# Designing a minibinder for a FabA-like domain protein

The target is a FabA-like domain protein from Bdellovibrionota.

Target sequence: MSMDIIYSRIPQRPPFLFVDKIIEQEGNKIITGLTLTGDEDFFKGHFPGNPVMPGVLIQEALFQSGALLMGSEAGGGLGVVTKVSSARFKSMIRPKDEMVMEVELIEKLANAYMFLGKTKVLGKTVAQVEFTCAKIEG

Starting minibinder sequence: MTAEEIIEKLQERVEELGEEVEETGSEAAEAVYNAIDNFVRAILEDPEDPTSYEDIKFVYDEGEKAYAKVMNGGEADSQFVSLFS

Modelled complex:
């Protein structure tokens, strides 16, 4: 559950790192977390006086969680998101929220990894994203 | 307004924006259309996990502002659109 494990599996670093813990990993599923402090720069402009997390960053947290799952394979490797086939947002994420990302590998075909990701806050689904990553050598 | 009345109003806005896009090709109207439609579909497709009134009201208030801007020839409110993309 340490940042050292996260750093060993994915190359993103602050300020573009949107996972701060691995809660659980079993088989083809990973559960990660991110506690938002409210001091994150993106809250300053989105919206002034009423900060809410942009949808693209909610998606990025899911992408990084999928990459963490991919990075646990022997040999490591980097993932690149090649497709988002569905993204739905049904609630807002705000300062101090604890985000829980649940990402499952649905299918692997050659170097393509197809994921279903859900972001939850307080047990309620705030977003669901279907995305594909390509694993690249290097 | 109740949560249900808000969702019904947002569905009306989706229809109006869709007509505007078809009639004018407005990229601004299309961006706001996609944002509101995304939210409405997310709500309606998962009724067992309800969204709070606070969040529904927030999306309504900001969506009405974004709607009014584009229907008056203005730009898509990028802060509103970015909630859903």
């Amino acid at each position: 559950m340490s940042m050292d494990i996260i750093y060993s599996r994915i190359p993103q670093r602050p300020p573009f790192l949107f996972v701060d813990k691995i809660i659980e990993q079993e088989g083809n599923k990973i559960i990660t977390g991110l506690t938002l402090t409210g001091d994150e720069d993106f809250f300053k402009g989105h919206f002034p006086g009423n900060p809410v997390m942009p949808g693209v960053l909610i998606q990025e947290a899911l992408f990084q969680s999928g990459a963490l799952l991919m990075g646990s394979e022997a040999g490591g490797g980097l993932g690149v998101v090649t497709k988002v086939s569905s993204a739905r947002f049904k609630s807002m994420i705000r300062p101090k929220d604890e985000m829980v990302m649940e990402v499952e590998l649905i299918e692997k075909l050659a170097n393509a990894y197809m994921f279903l990701g859900k972001t939850k806050v307080l047990g309620k689904t705030v977003a669901q994203v279907e995305f594909t990553c390509a694993k690249i050598e290097g | 307004m109740t949560a249900e009345e808000i969702i019904e109003k947002l569905q009306e806005r989706v229809e109006e924006l869709g007509e505007e896009v078809e009639e004018t090709g407005s990229e601004a109207a299309e961006a706001v259309y996609n944002a509101i439609d995304n939210f409405v579909r997310a709500i309606l497709e998962d009724p067992e996990d309800p969204t709070s009134y606070e969040d529904i009201k927030f999306v309504y208030d900001e969506g009405e502002k974004a709607y009014a801007k584009v229907m008056n020839g203005g730009e898509a409110d990028s802060q509103f659109v970015s909630l859903f993309s």

All structures and outcomes here come from computation, and none is measured.

## Helices 3 and 4 and the loop before them

The first design has phenylalanine in place of Leu83, a residue of binder helix 4 that rests against the target's His46, Phe47, Val52 and Met92. Predicted affinity falls far below that of the starting design. The variant has no reliable placement on the target, so its contacts cannot be read. Both side chains are hydrophobic, which suggests that the rigid ring is too large or the wrong shape for this space.

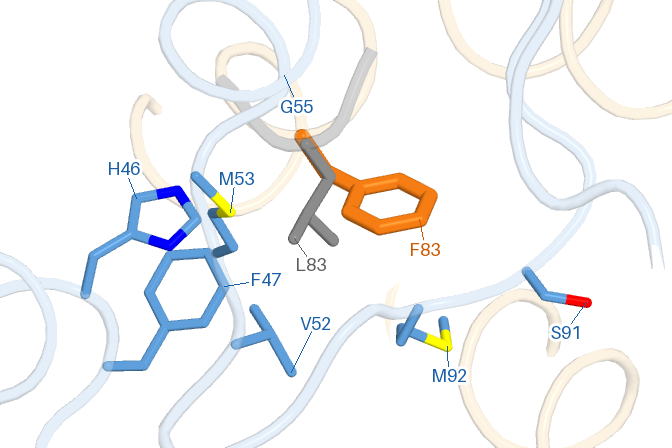
Phenylalanine in place of Leu83 near the target's His46, Phe47, Val52 and Met92, with the old side chain gray, the new one orange and target residues blue. These views use one predicted model apiece and draw its polar contacts as dashes; the text counts only contacts that most of the models share.

The next design has arginine in place of Phe58, whose ring on helix 3 lies against the target's Phe47, Asn50, Val52 and Met92. With arginine, the binder likely ranks far below the starting design, and its position on the target becomes uncertain. A charged group is costly to strip of water, and this mostly nonpolar patch probably offers little in return.

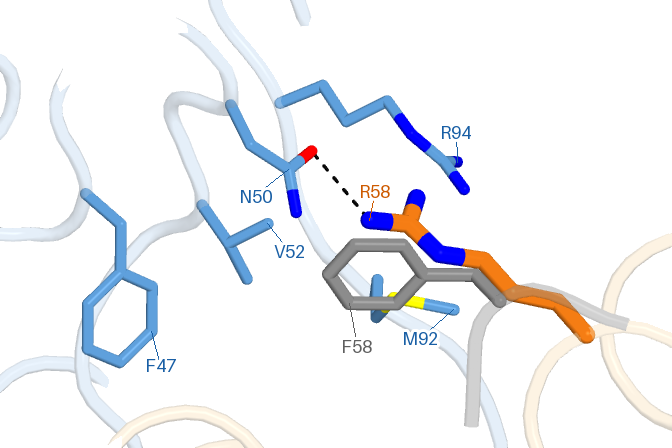
Arginine in place of Phe58, with the target's Phe47, Asn50, Val52 and Met92.

In the loop between helices 2 and 3, tyrosine is tried in place of Pro50, which only grazes the target's Lys124. The substitution shifts predicted binding sharply for the worse, and no dependable complex emerges. So faint a contact hardly explains the loss. Proline restricts the backbone, and it may hold this loop in the shape that its neighbors need to reach the target.

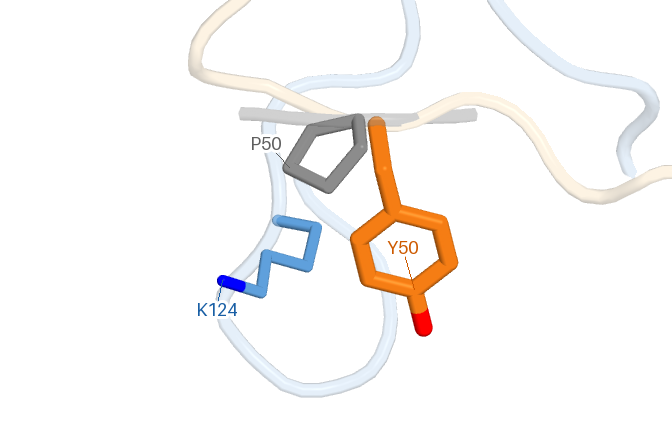
Tyrosine in place of Pro50, beside the target's Lys124.

Helix 4 next receives arginine in place of Gln79. The glutamine hydrogen-bonds to the backbone of the target's Gly45 and touches Phe47, while its own backbone bonds to His46. The computed verdict is improved binding, and the Arg79 design becomes the current lead. Arginine keeps the Phe47 contact, but the hydrogen bonds disappear. Its long chain and flat, charged tip can lie favorably against an aromatic ring, although the contacts alone do not account for the gain.

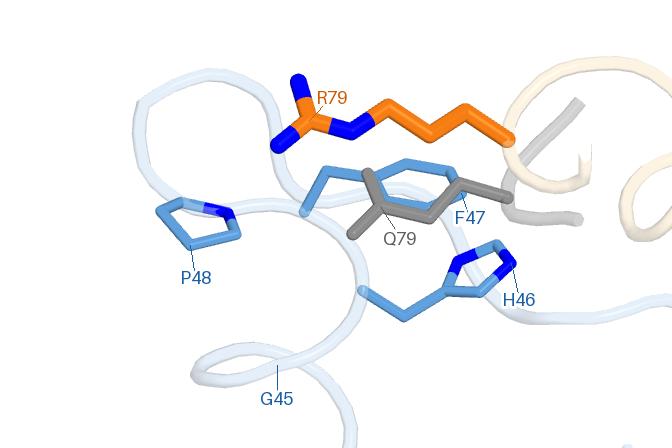
Arginine in place of Gln79, with the target's Gly45, His46, Phe47 and Pro48.

On helix 3, the following design carries leucine in place of Glu54, which makes only glancing contact with the target's Arg94. The predicted effect on binding is strongly detrimental, and the binder no longer docks convincingly. Opposite charges attract even without close contact, so the glutamate may contribute more than its slight touch suggests.

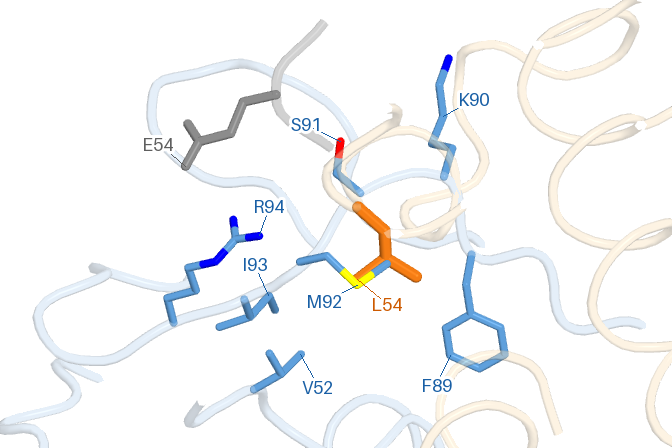
Leucine in place of Glu54, overlaid on the earlier pose near the target's Met92 and Arg94.

## Contacts along the target's strand and adjoining loops

Ala42, on binder helix 2, sits against the target's Arg88 and Lys90. With glutamine in place of Ala42, the modelled result is a large loss of binding relative to the current lead. No trustworthy pose remains. A flexible polar side chain may lose water and freedom of movement here without finding a compensating partner.

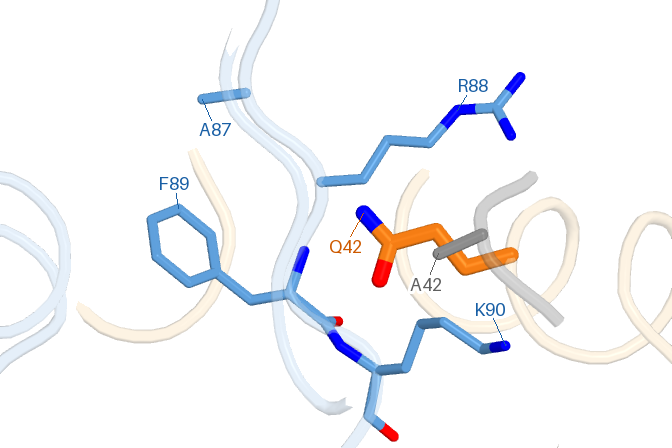
Glutamine in place of Ala42, with the target's Ala87, Arg88, Phe89 and Lys90.

Another design puts glutamate in place of Ala42, between the same target arginine and lysine. Predicted affinity drops steeply from that of the current lead, again without a settled binding mode. Nearby positive charges evidently do not guarantee a useful salt bridge. The binder's Glu45 and Asp46 pair with those residues in the starting complex, so an extra acid may simply crowd them.

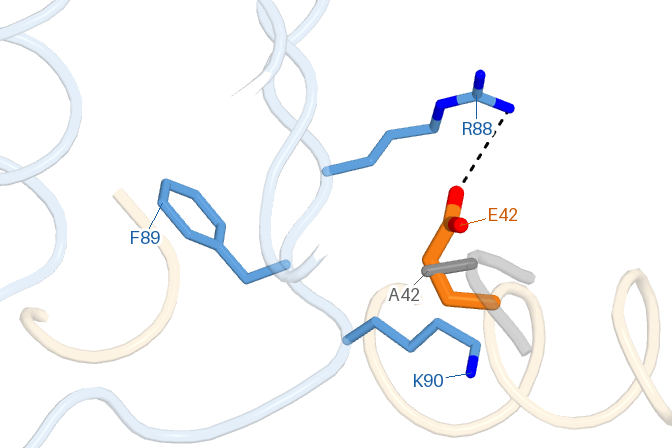
Glutamate in place of Ala42, with the target's Arg88, Phe89 and Lys90.

Near the end of helix 4, methionine is tried in place of Phe84, which nestles against the target's Phe89 and Met92. This variant likely ranks far below the current lead as a binder. Methionine only skims both partners. Elsewhere, the binder's Phe58 gains contact with the target's Asn50, but Asn38 loses its hydrogen bond to the Phe89 backbone and Ala42 parts from Arg88. The broad ring seems to fill this site, and to steady the wider interface, in a way that a slender chain cannot.

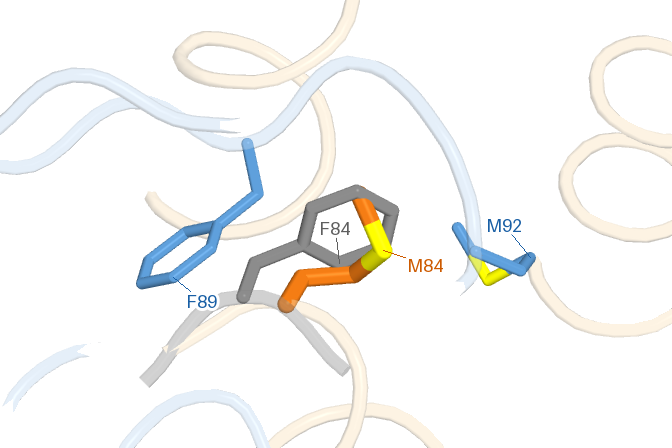
Methionine in place of Phe84, with the target's Phe89 and Met92.

The neighboring substitution is serine in place of Leu83, which in the current lead contacts the target's Val52 and Met92. It shifts computed binding very unfavorably and leaves the pose unresolved. Serine is small and polar, and would probably leave a hydrophobic space unfilled. Taken with the phenylalanine result, this suggests a site that is selective for both size and nonpolar character.

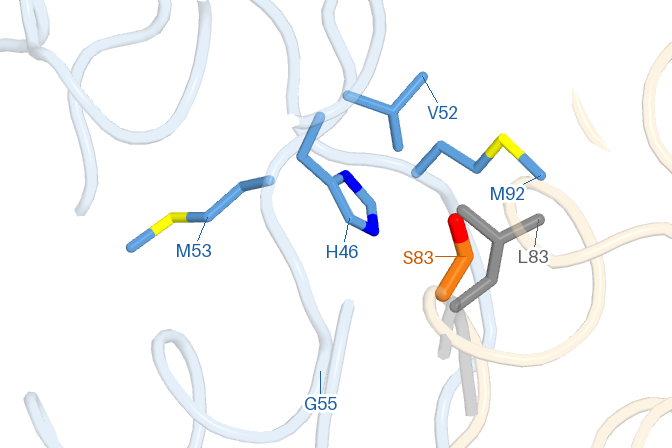
Serine in place of Leu83, with the target's His46, Val52, Gly55 and Met92.

Back in the binder loop, valine is put in place of Thr51, which hydrogen-bonds to the backbone of the target's Lys90. The predicted verdict is greatly reduced binding, with no credible arrangement of the two proteins. Valine has nearly the shape of threonine but carries a methyl instead of a hydroxyl. The comparison therefore points to the hydrogen bond as the likely reason that threonine suits this position.

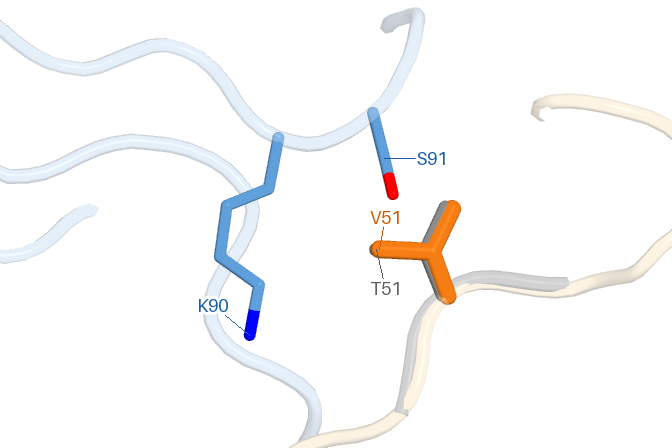
Valine in place of Thr51, with the target's Lys90 and Ser91.

## Helix 2 and positions away from the contact surface

The next design has tyrosine in place of Ala42, the small residue against the target's Arg88 and Lys90. The predicted effect on binding is favorable, and this design, which also carries Arg79, becomes the current lead. Tyrosine keeps alanine's partners and reaches the target's Phe89, Ala127 and Gln128, spanning two strands. The binder's Arg41 also loses contact with Arg88, ending a close approach of like charges. The gain plausibly comes from a rigid ring covering more surface, perhaps helped by reduced repulsion. Size alone is thus unlikely to explain the glutamine and glutamate results.

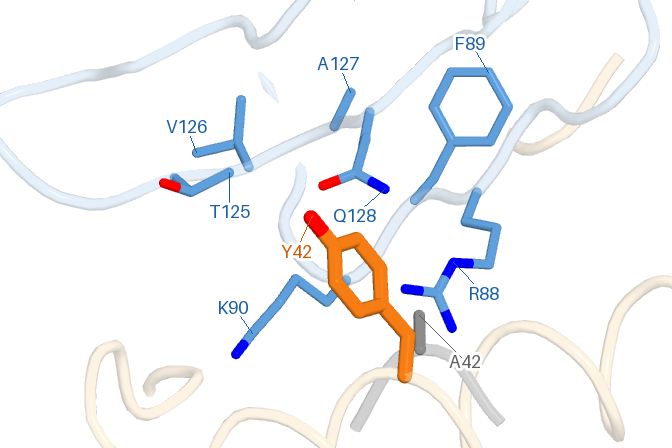
Tyrosine in place of Ala42, with the target's Arg88, Phe89, Lys90, Ala127 and Gln128.

On helix 1, methionine is tried in place of Ile6, which has no lasting contact with the target. The modelled result is approximate parity with the current lead, so Ile6 stays. Methionine also stays clear of the target. The binder's Tyr42 picks up contact with the target's Thr125, and Asp55 gains a hydrogen bond to Ser91, without evident benefit. An exchange of hydrophobic residues away from the interface appears to be tolerated here.

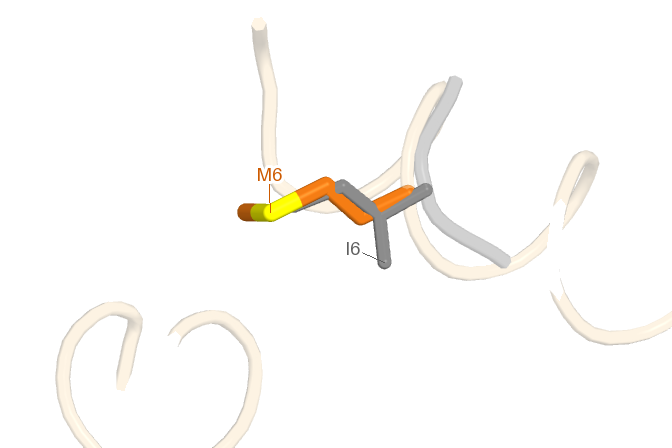
Methionine in place of Ile6, with no target residue near enough to draw.

Helix 2 then receives glutamate in place of Ile43, which just brushes the target's Lys90. Predicted affinity falls well below that of the current lead. The glutamate lies against Lys90 and forms a salt bridge with the target's Lys124, but the binder now sits in a different pose. Isoleucine may help to support the original arrangement, and an attractive new ion pair need not repay a change to the whole interface.

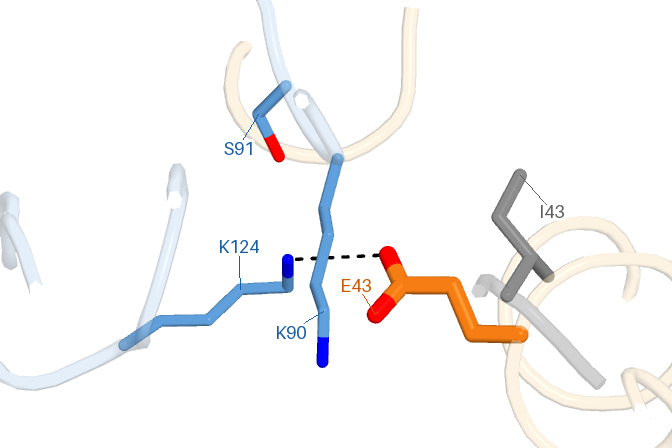
Glutamate in place of Ile43, with the target's Lys90, Ser91 and Lys124.

Another design has lysine in place of Tyr42, whose ring covers the target's Arg88, Phe89, Lys90, Ala127 and Gln128. With lysine, the binder likely ranks far below the current lead, and it cannot be placed with any assurance. The ring's broad surface is gone, and the new positive charge probably repels Arg88 and Lys90. Flexible polar chains have now fared badly here whether neutral, negative or positive.

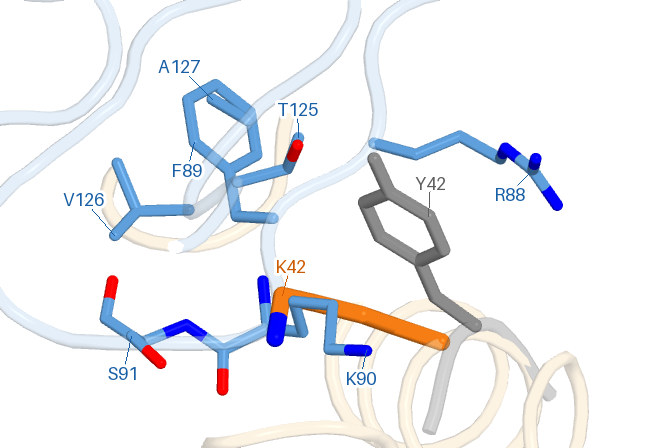
Lysine in place of Tyr42, overlaid on the earlier pose near the target's Arg88, Phe89, Lys90 and Ala127.

On helix 4, isoleucine is put in place of Val81, which makes no persistent contact with the target. The substitution shifts predicted binding favorably, and Ile81 joins Tyr42 and Arg79 in the current lead. Isoleucine makes no steady target contact either, so the interface offers no direct explanation. Its extra carbon may improve packing within the binder and steady the helix that presents Ser82, Leu83 and Phe84.

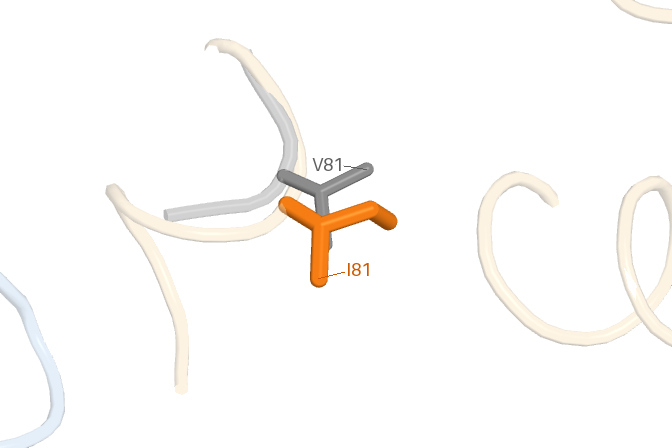
Isoleucine in place of Val81, with no target residue close enough to show.

The following design restores alanine in place of Tyr42, the residue spanning the target's Arg88 to Lys90 and its Ala127 and Gln128. The computed verdict is reduced binding relative to the current lead. Alanine reaches only Arg88 and Lys90. The binder's Asn38 regains contact with Arg88 and hydrogen bonds to the backbone of Ala87 and Phe89, but these apparently do not make up for the ring. The reversal supports tyrosine's contribution, now in the presence of Ile81.

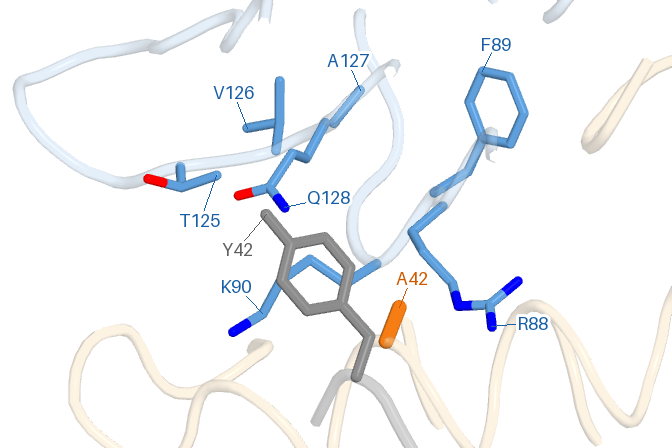
Alanine in place of Tyr42, with the target's Arg88, Phe89, Lys90, Ala127 and Gln128.

## The salt bridges

Isoleucine is tried in place of Glu45, the helix 2 residue that forms a salt bridge with the target's Arg88. The predicted effect on binding is severely detrimental, and no well-defined complex is found. A hydrocarbon side chain cannot replace the ion pair, which probably helps to fix this end of the helix on the target.

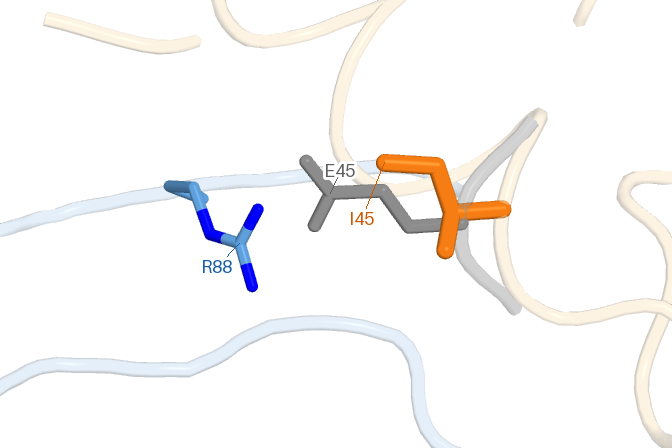
Isoleucine in place of Glu45, overlaid on the earlier pose beside the target's Arg88.

On helix 3, glutamate is put in place of Asp55. The aspartate touches the target's Met92, hydrogen-bonds to its backbone and forms a salt bridge with Arg94. The modelled result is a large loss of binding relative to the current lead, with the pose left in doubt. The charge is unchanged, so geometry is the likely cause: an extra methylene may carry the carboxylate past the point where it can serve both partners.

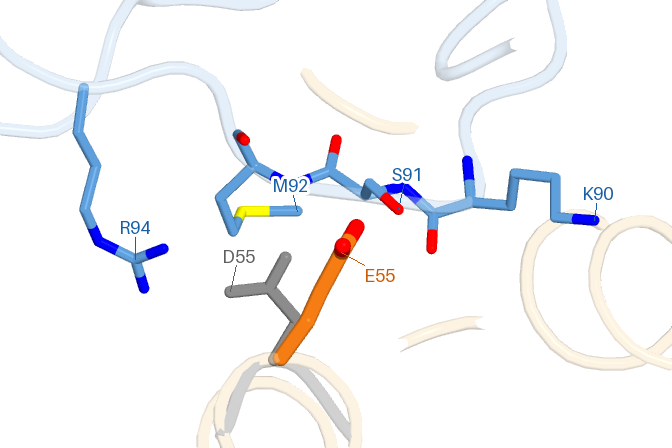
Glutamate in place of Asp55, overlaid on the earlier pose near the target's Lys90, Ser91, Met92 and Arg94.

## What the target wants from a binder

The best design carries Tyr42, Arg79 and Ile81. It is predicted to bind far better than the starting design, and its interface is modelled with confidence.

Final minibinder sequence: MTAEEIIEKLQERVEELGEEVEETGSEAAEAVYNAIDNFVRYILEDPEDPTSYEDIKFVYDEGEKAYAKVMNGGEADSRFISLFS

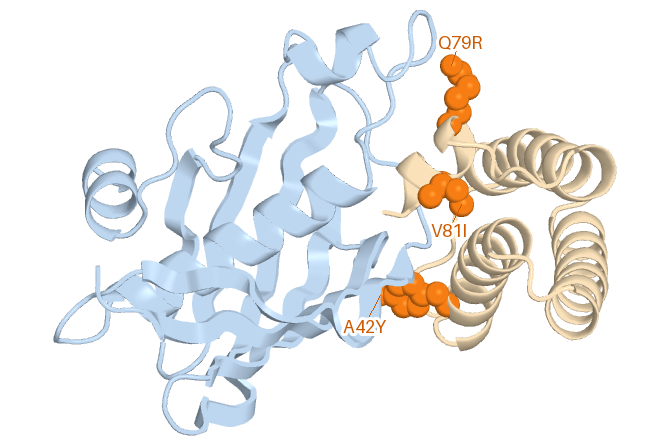
The final complex, with the target pale blue, the binder pale orange and the side chains that differ from the start as orange spheres.

The predictions favor closely fitted hydrophobic side chains around the target's Met92. The binder's Phe58 and Leu83 share this residue and Val52, while Phe84 meets it and Phe89. Across the target strands that carry Arg88 and Gln128, tyrosine is the preferred residue of those tried at binder position 42, and alanine is a weaker alternative. Arginine at position 79, against the target's Phe47, and isoleucine at position 81, off the contact surface, are also favored, for less certain reasons.

The target's positive charges appear to call for precisely placed acids: the binder's Glu45 for Arg88 and the short Asp55 for Arg94. The predictions also favor keeping Pro50, the hydroxyl of Thr51, Ile43 and Glu54. Other binder contacts in the final model are untested by substitution. Phe39 and Asp46 engage the target's Lys90, Asp49 meets Lys90, Lys124 and Thr125, and Ser82 hydrogen-bonds to His46 and Gly55.

The changes that the predictions disfavor are polar or differently shaped residues in the hydrophobic cluster, flexible polar chains at position 42, and removal or lengthening of the paired acids. Adding an acid merely because a target lysine or arginine is nearby is also disfavored, since this surface seems to reward charge only where the geometry fits.